# Mutating a nanobody against a Spirodela cystatin domain

The target was a cystatin domain-containing protein from Spirodela intermedia, and the binder was a 113-residue nanobody. All structures were computed, and every verdict on binding came from evaluating those models rather than from measurement.

Target sequence: MRTQLPSILLLLAVLSAVAFQSHATKGYPTPGWNRIKKVEDYHVQSIARFAVAEHNRQTGDKLEYVRIYRGYVDGQYYRLFIQATDQVKARKYEAVVFEKLWDKVRELVYFRSSS

Starting nanobody: QVQLQESGGGLVQPGGSLRLSCAASGTTFSLYLAGWYRQAPGKERELVASIFHTGRTEYAESVEGRFTISRDNVKNTLYLQMNSLKPEDTAMYYCRDFLNDSWGQGTQVTVSS

Modelled complex:
């Protein structure tokens, strides 16, 4: 006896519900930036340290990473609001990093003071 | 404030091509990171292609080799060339300026016999 028709309908309903929740939450295409709940996560921290190190390599600056105070993710893009110090004063910066985990690729897309 | 307007969508047969345009206006235009998203009925929005300030591009696996993102800095316009279109490319296509978190209203692409 084949009783798989209810399972197929349930599967379609689950897929529809996931799509509905995404659309219904905002009523238009969801903005891509989603807040990072735990910026203390080791992976997120490593991205912030990369952003500062890469900025220094590109510009000759000697910033030292201090902390992340706010972060967002959009697919493979991280947008991190960080503090870094030039050994005189800690300043706030905004960094965007692209990461492709399988290829172990990271690129600094954007790094600027956010004052 | 950047304002974005897409154009170039339409109905096309499988295997056909379309070129989408996204004109930016309204203020000082900066495309440090810009891209094209699409959303098909019943599916989540997905990033299709993005382009960095340096000219580096990235593509979703499903469109790589078929789609090309580009920009014209003189015209302040972002493009998406879509070749070898398939029915699964049917979606509303949106352009986005990531740093300004600005979206266009979308242009419909329909790939059907």
């Amino acid at each position: 006896m084949r009783t798989q028709l209810p399972s197929i309908l349930l599967l379609l309903a689950v897929l529809s519900a996931v799509a509905f929740q995404s659309h219904a939450t905002k009523g238009y295409p969801t903005p891509g930036w989603n807040r990072i709940k735990k910026v203390e996560d080791y992976h997120v921290q490593s991205i912030a340290r990369f952003a500062v190190a890469e900025h220094n390599r590109q510009t000759g600056d000697k910033l030292e990473y201090v902390r992340i105070y706010r972060g967002y993710v959009d697919g493979q893009y991280y947008r991190l609001f960080i503090q870094a110090t030039d050994q005189v004063k800690a300043r706030k910066y905004e960094a965007v990093v692209f990461e492709k985990l399988w290829d172990k690729v990271r690129e600094l897309v954007y790094f600027r003071s956010s004052s | 404030q950047v304002q974005l307007q897409e154009s170039g969508g339409g109905l096309v047969q499988p295997g056909g091509s379309l070129r989408l345009s996204c004109a930016a206006s309204g203020t000082t235009f900066s495309l440090y990171l810009a891209g094209w998203y699409r959303q098909a009925p019943g599916k989540e929005r997905e990033l299709v292609a993005s382009i960095f300030h340096t000219g580096r591009t990235e593509y979703a696996e499903s469109v790589e080799g078929r789609f090309t993102i580009s920009r014209d800095n003189v015209k302040n316009t972002l493009y998406l060339q879509m070749n070898s279109l398939k029915p699964e490319d049917t979606a509303m296509y949106y352009c986005r300026d990531f740093l300004n978190d600005s979206w266009g209203q979308g242009t419909q692409v329909t790939v059907s016999s």

Numbering is sequential along each chain, and mutations always refer to the binder.

The nanobody lay across the target's strands and neighbouring loops. In CDR1, Y32 met target Y110 and R112, while L33 touched target Y77 and V109. CDR2 placed F52 against target Y77, F98, E107 and V109. In CDR3, the backbones of F98 and L99 hydrogen-bonded to target W33 and R79, respectively. Binder R56, E58 and R96 formed salt bridges with target E107, K100 and D74, in that order.

## Round 1: Y32F, E58Y, L99F

Y32F, E58Y and L99F were predicted to diminish binding sharply. Position 32 gave up its hydroxyl, a likely partner for target R112, position 58 lost the charge that paired with target K100, and position 99 grew beside target Y110. No reliable pose emerged to separate these effects.

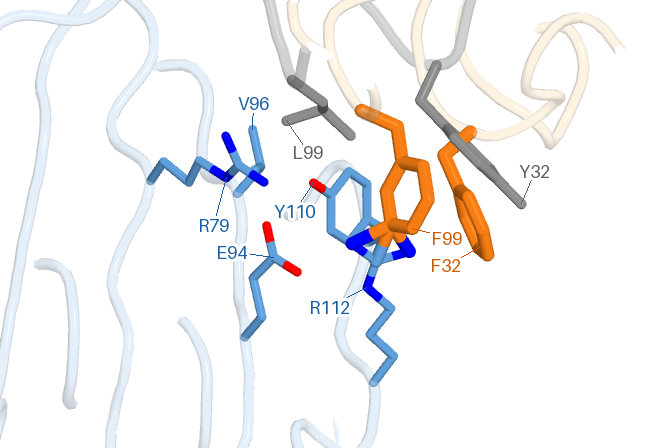
L99F and Y32F near target R79, Y110 and R112, with old side chains gray, new ones orange and target residues blue. Only one of the repeated predictions is pictured each time, with dashes for its possible hydrogen bonds; some don't hold up in repeat predictions, and the text doesn't count them.

## Round 2: F52L, F98I

With F52L and F98I, predicted affinity was essentially unchanged. The pose shifted, and L52 kept only target V109 from the phenylalanine's partners. Binder I98 retained the backbone bond to target W33 and contact with Y77. Binder Y32 left target R112, while binder E58 and D101 approached like charges. Neither ring appeared essential, but the parent sequence stayed.

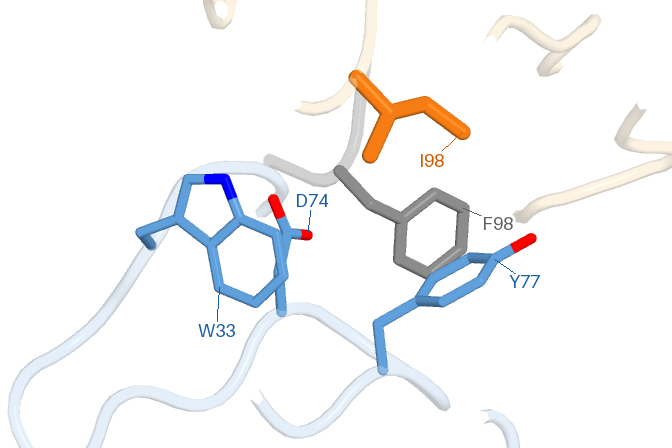
F98I beside target W33, D74 and Y77.

## Round 3: E58Y, L99F

The E58Y and L99F pair was expected to be a much weaker binder. Again the model could not place it with confidence, so round 1's result had not required Y32F. Losing the salt bridge to target K100 was a plausible cause, though not an isolated one.

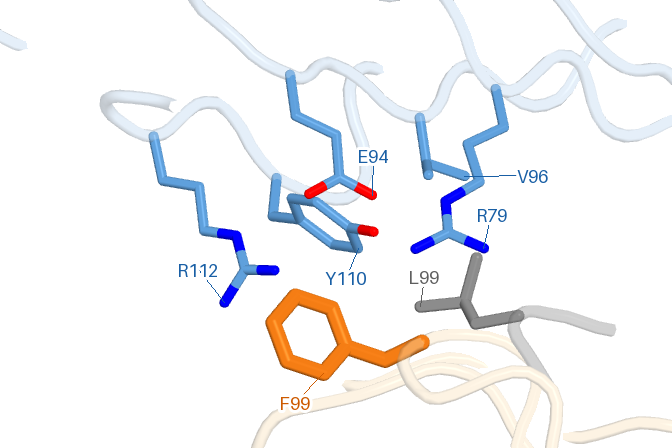
L99F near target R79, V96 and Y110.

## Round 4: Y32K, F98S

Y32K with F98S was expected to reduce affinity, and the pose was uncertain. Serine offered little of the nonpolar surface that binder F98 had laid against target W33 and Y77. Lysine also put a positive charge where tyrosine had met target R112.

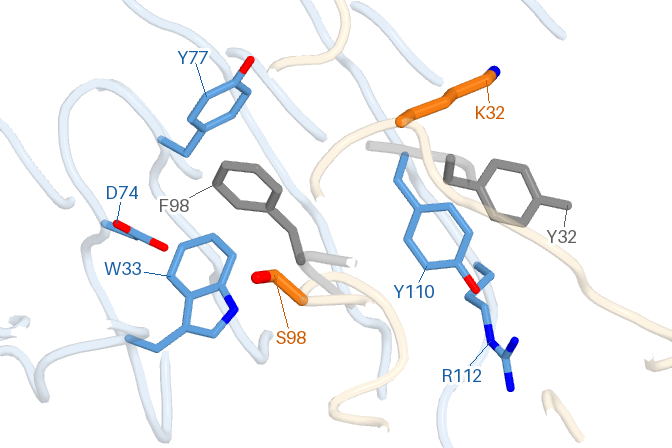
F98S and Y32K with target W33, Y77, Y110 and R112.

## Round 5: R96S, F98I

Predicted affinity fell steeply with R96S and F98I, and no dependable pose remained. Since F98I had been tolerated in round 2, suspicion fell on R96S: a short, neutral serine could not replace the salt bridge to target D74.

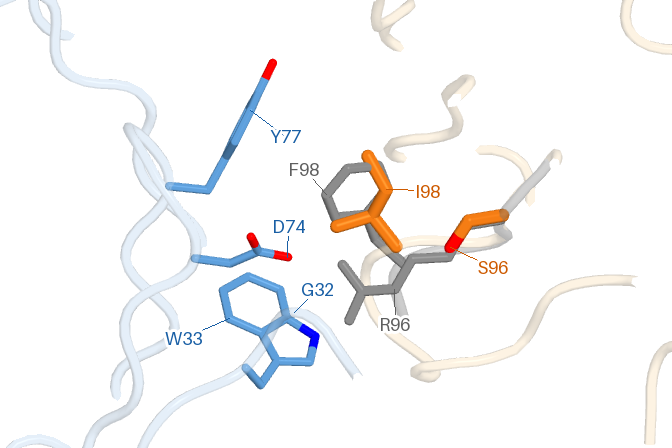
F98I and R96S, overlaid on the earlier pose, near target W33, D74 and Y77.

## Round 6: L33Y, R56Y, R96M

L33Y, R56Y and R96M were together predicted to diminish binding. They removed the salt bridges to target E107 and D74 and put a larger ring where leucine had met target Y77 and V109. Without a trustworthy pose, blame could not be divided.

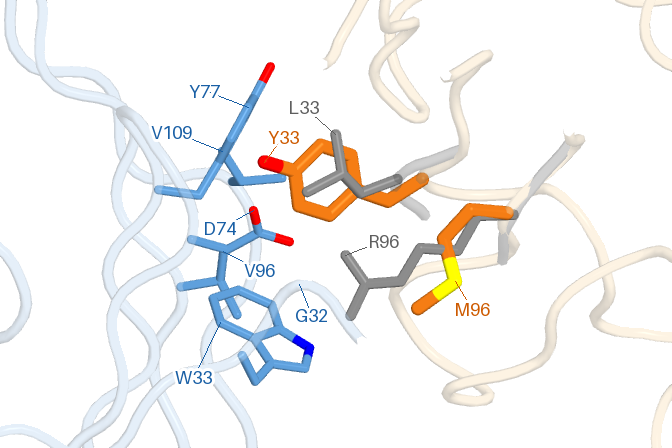
L33Y and R96M, overlaid on the earlier pose, near target D74, Y77 and V109.

## Round 7: L33I, F52I, F98I

L33I, F52I and F98I were expected to enhance affinity greatly, and this variant became the parent sequence. I33 kept target Y77 and V109, I52 held its old partners except target F98, and I98 kept only the backbone bond to target W33.

Nearby, binder H53 reached target V109, T54 hydrogen-bonded to target E107, and R56 settled against target F98, although binder Y32 lost target R112. Compact, branched side chains may have let CDR2 seat better on the strands, but no single mutation could be credited.

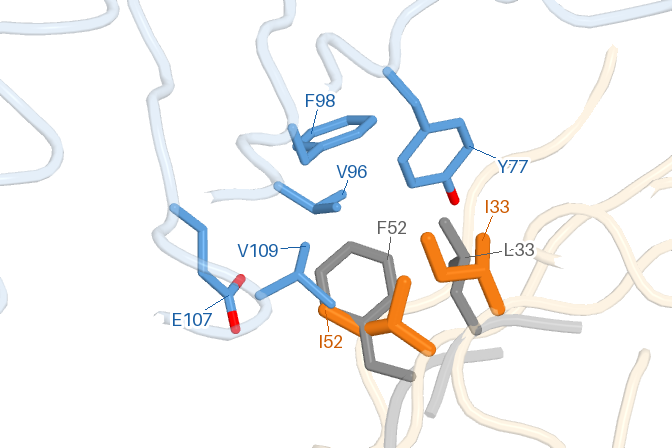
F52I and L33I against target Y77, F98, E107 and V109.

## Round 8: Y32K, R56I

Y32K and R56I left predicted affinity about level, so neither was kept. K32 only grazed target V109 and Y110. I56 still lay against target F98 and E107 but could not form a salt bridge. Binder T54's hydrogen bond and E58's salt bridge also disappeared, while E58 gained target Q76. The contacts did not explain why these losses cost so little.

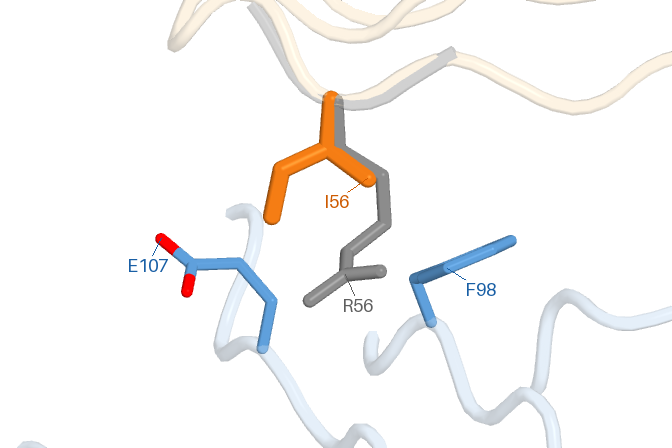
R56I beside target F98 and E107, with the old binder overlaid on the new pose.

## Round 9: H53R, E58G

The variant with H53R and E58G was expected to be a far weaker binder, and its placement was unresolved. Glycine removed the side chain that had touched target F98 and paired with K100. Arginine brought a long, charged group to where histidine had met the nonpolar target V109.

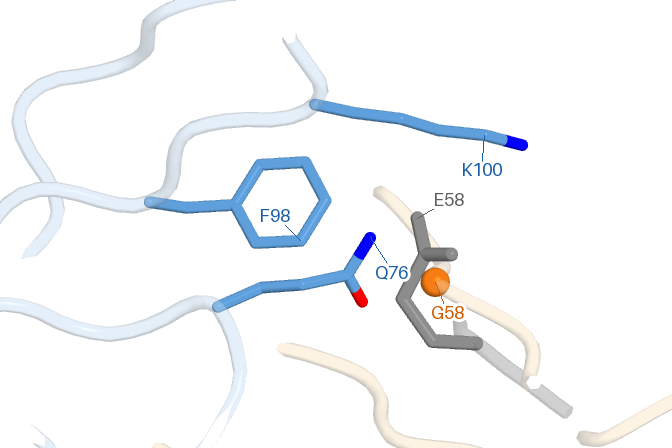
E58G near target Q76, F98 and K100.

## Round 10: I33W, T54V, L99K

I33W, T54V and L99K were predicted to diminish binding severely. No convincing pose was found, and each was suspect. Tryptophan could crowd target Y77 and V109, valine lacked threonine's hydroxyl for target E107, and lysine added positive charge near target R79.

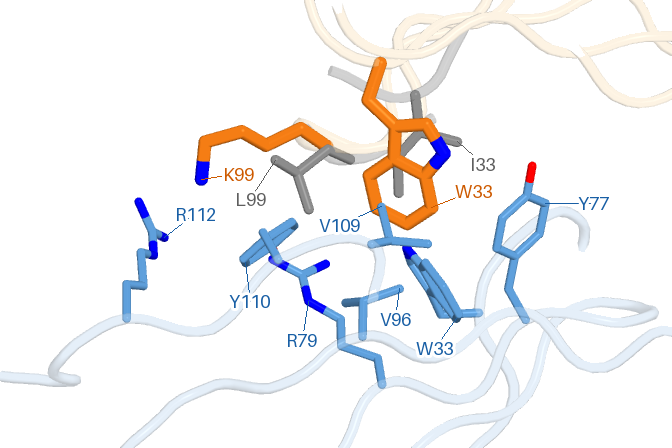
I33W and L99K among target Y77, R79, V109 and Y110.

## Round 11: T54S, L99V

Predicted affinity increased with T54S and L99V, and both entered the parent sequence. S54 preserved the hydrogen bond to target E107, while V99 kept the backbone bond to target R79 and contact with Y110. Binder I52 gained target F98, whereas binder H53 and R56 lost packing against target V109 and E107, respectively. These small exchanges did not clearly explain the gain.

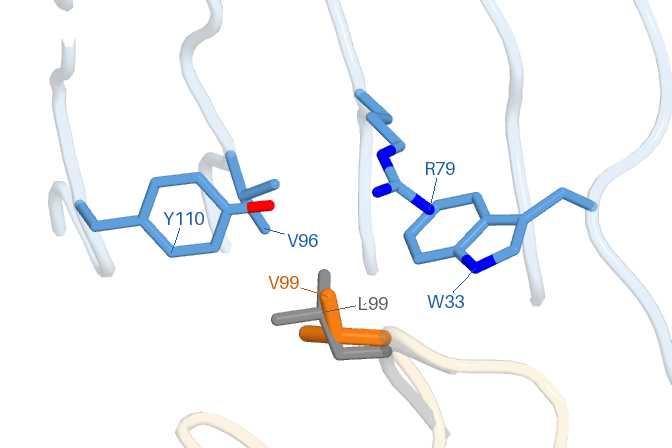
L99V beside target R79, V96 and Y110.

## Round 12: S54K, R56Y, R96H

S54K, R56Y and R96H were expected to reduce affinity drastically, and the complex could not be modelled confidently. The mutations replaced both binder partners of target E107, along with the arginine paired with target D74. Histidine, shorter and mostly neutral, was probably a poor substitute there.

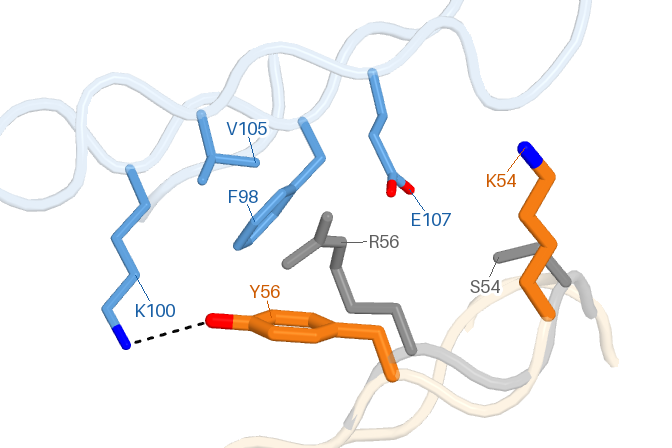
R56Y and S54K near target F98, K100 and E107.

## Round 13: Y32V, V99F

Y32V with V99F was predicted to boost binding, giving a new parent sequence. V32 only brushed target V109, giving up Y110. F99 kept the backbone bond and spread its ring across target R79, V96 and Y110, a plausible source of the gain. Binder D101 reached target W33, and binder I52 traded target F98 for E107.

Phenylalanine could evidently fit at position 99. That pointed toward E58Y in rounds 1 and 3, although the surrounding sequence had since changed.

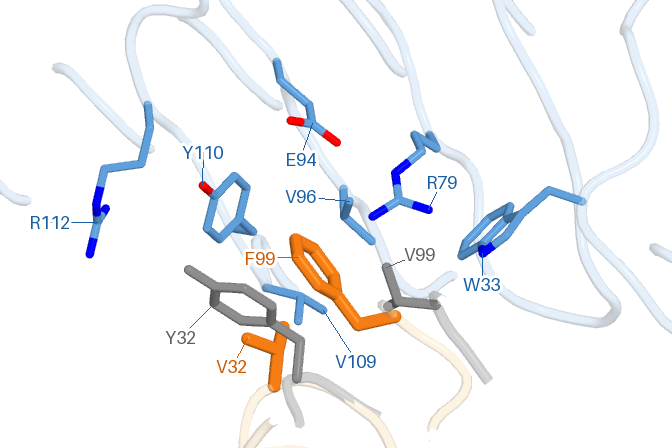
V99F and Y32V with target R79, V96, V109 and Y110.

## Round 14: S50D, S54T

The S50D and S54T variant was expected to be a stronger binder and was carried forward. Like serine, D50 touched and hydrogen-bonded to target Y77, and its carboxylate may have been a better acceptor for the tyrosine hydroxyl. Binder R56 also gained a hydrogen bond to that tyrosine. T54 merely skimmed target E107, losing serine's bond, and binder I52 and I98 lost packing against target E107 and W33, respectively.

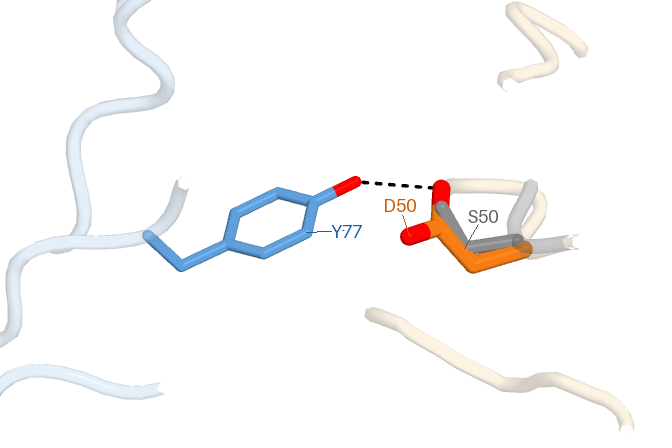
S50D beside target Y77.

## Round 15: I33Y, I52Y

I33Y and I52Y caused a large decrease in predicted affinity, leaving no credible pose. Both isoleucines had rested against target Y77, with I52 also touching V109. Two tyrosines probably overfilled that shared space.

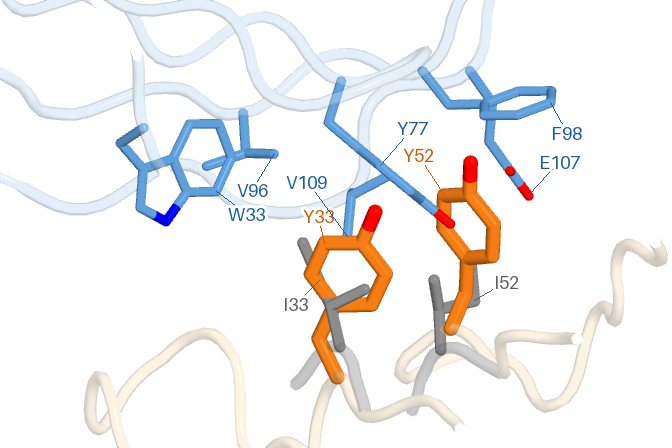
I52Y and I33Y, overlaid on the earlier pose, around target Y77, F98 and V109.

## Round 16: H53R, R96L, I98F

H53R, R96L and I98F were expected to reduce affinity heavily, and the pose was indeterminate. The replaced histidine had hydrogen-bonded to the backbone of target V109, and leucine could not pair with target D74. The starting design had accommodated phenylalanine at position 98, making it the least obvious culprit.

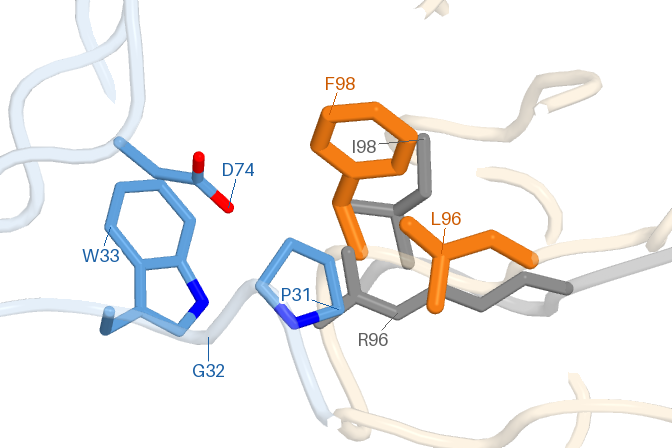
I98F and R96L near target P31, W33 and D74.

## Round 17: R56M, F99M

R56M with F99M was predicted to diminish binding greatly, though a pose persisted. M56 touched target F98 and E107 but lost the salt bridge and the hydrogen bond to target Y77. M99 retained the backbone bond and target V96 and Y110, but no longer lay against R79. R56I had been tolerated in round 8, so either the ring at 99 or arginine's newer bond to the tyrosine may have mattered.

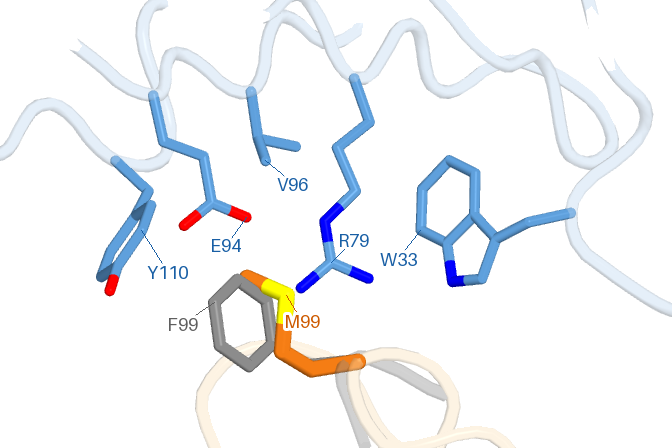
F99M beside target R79, V96 and Y110.

## What the predictions favor against this target

The best design came from round 14 and differed from the start by Y32V, L33I, S50D, F52I, F98I and L99F. It had a confidently modelled interface and was expected to be a much stronger binder than the starting nanobody.

Final sequence: QVQLQESGGGLVQPGGSLRLSCAASGTTFSLVIAGWYRQAPGKERELVADIIHTGRTEYAESVEGRFTISRDNVKNTLYLQMNSLKPEDTAMYYCRDIFNDSWGQGTQVTVSS

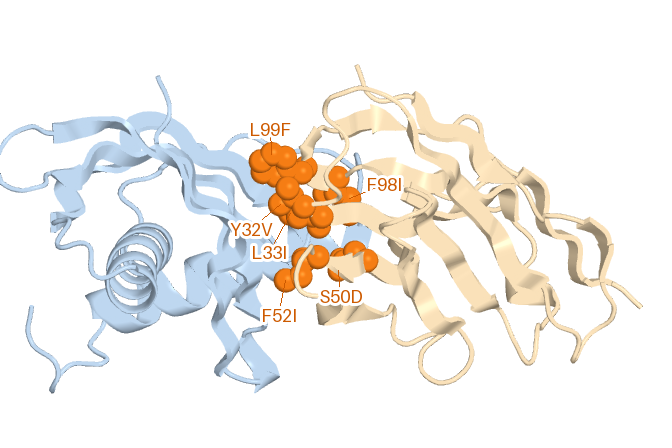
The final complex, with the target pale blue, the binder pale orange and side chains changed from the start as orange spheres.

The predictions favored surrounding target Y77 with isoleucines at binder positions 33 and 52 and hydrogen-bonding partners at D50 and R56. In CDR3, they favored isoleucine at 98 and phenylalanine at 99, whose backbones bonded to target W33 and R79, with the ring covering R79, V96 and Y110. Binder H53 bonded to the backbone of target V109, framework Y37 and W103 rested against target P31, and a small valine sufficed at binder position 32.

They also favored keeping binder R96 opposite target D74 and binder E58 opposite target K100. Every variant that replaced either had lower predicted affinity, though always alongside other mutations. Binder R56's salt bridge to target E107 appeared more negotiable.

The choices to avoid, with the same caveat, were tyrosine or tryptophan at binder position 33, tyrosine at 52 or 56, arginine at 53, and lysine or methionine at 99.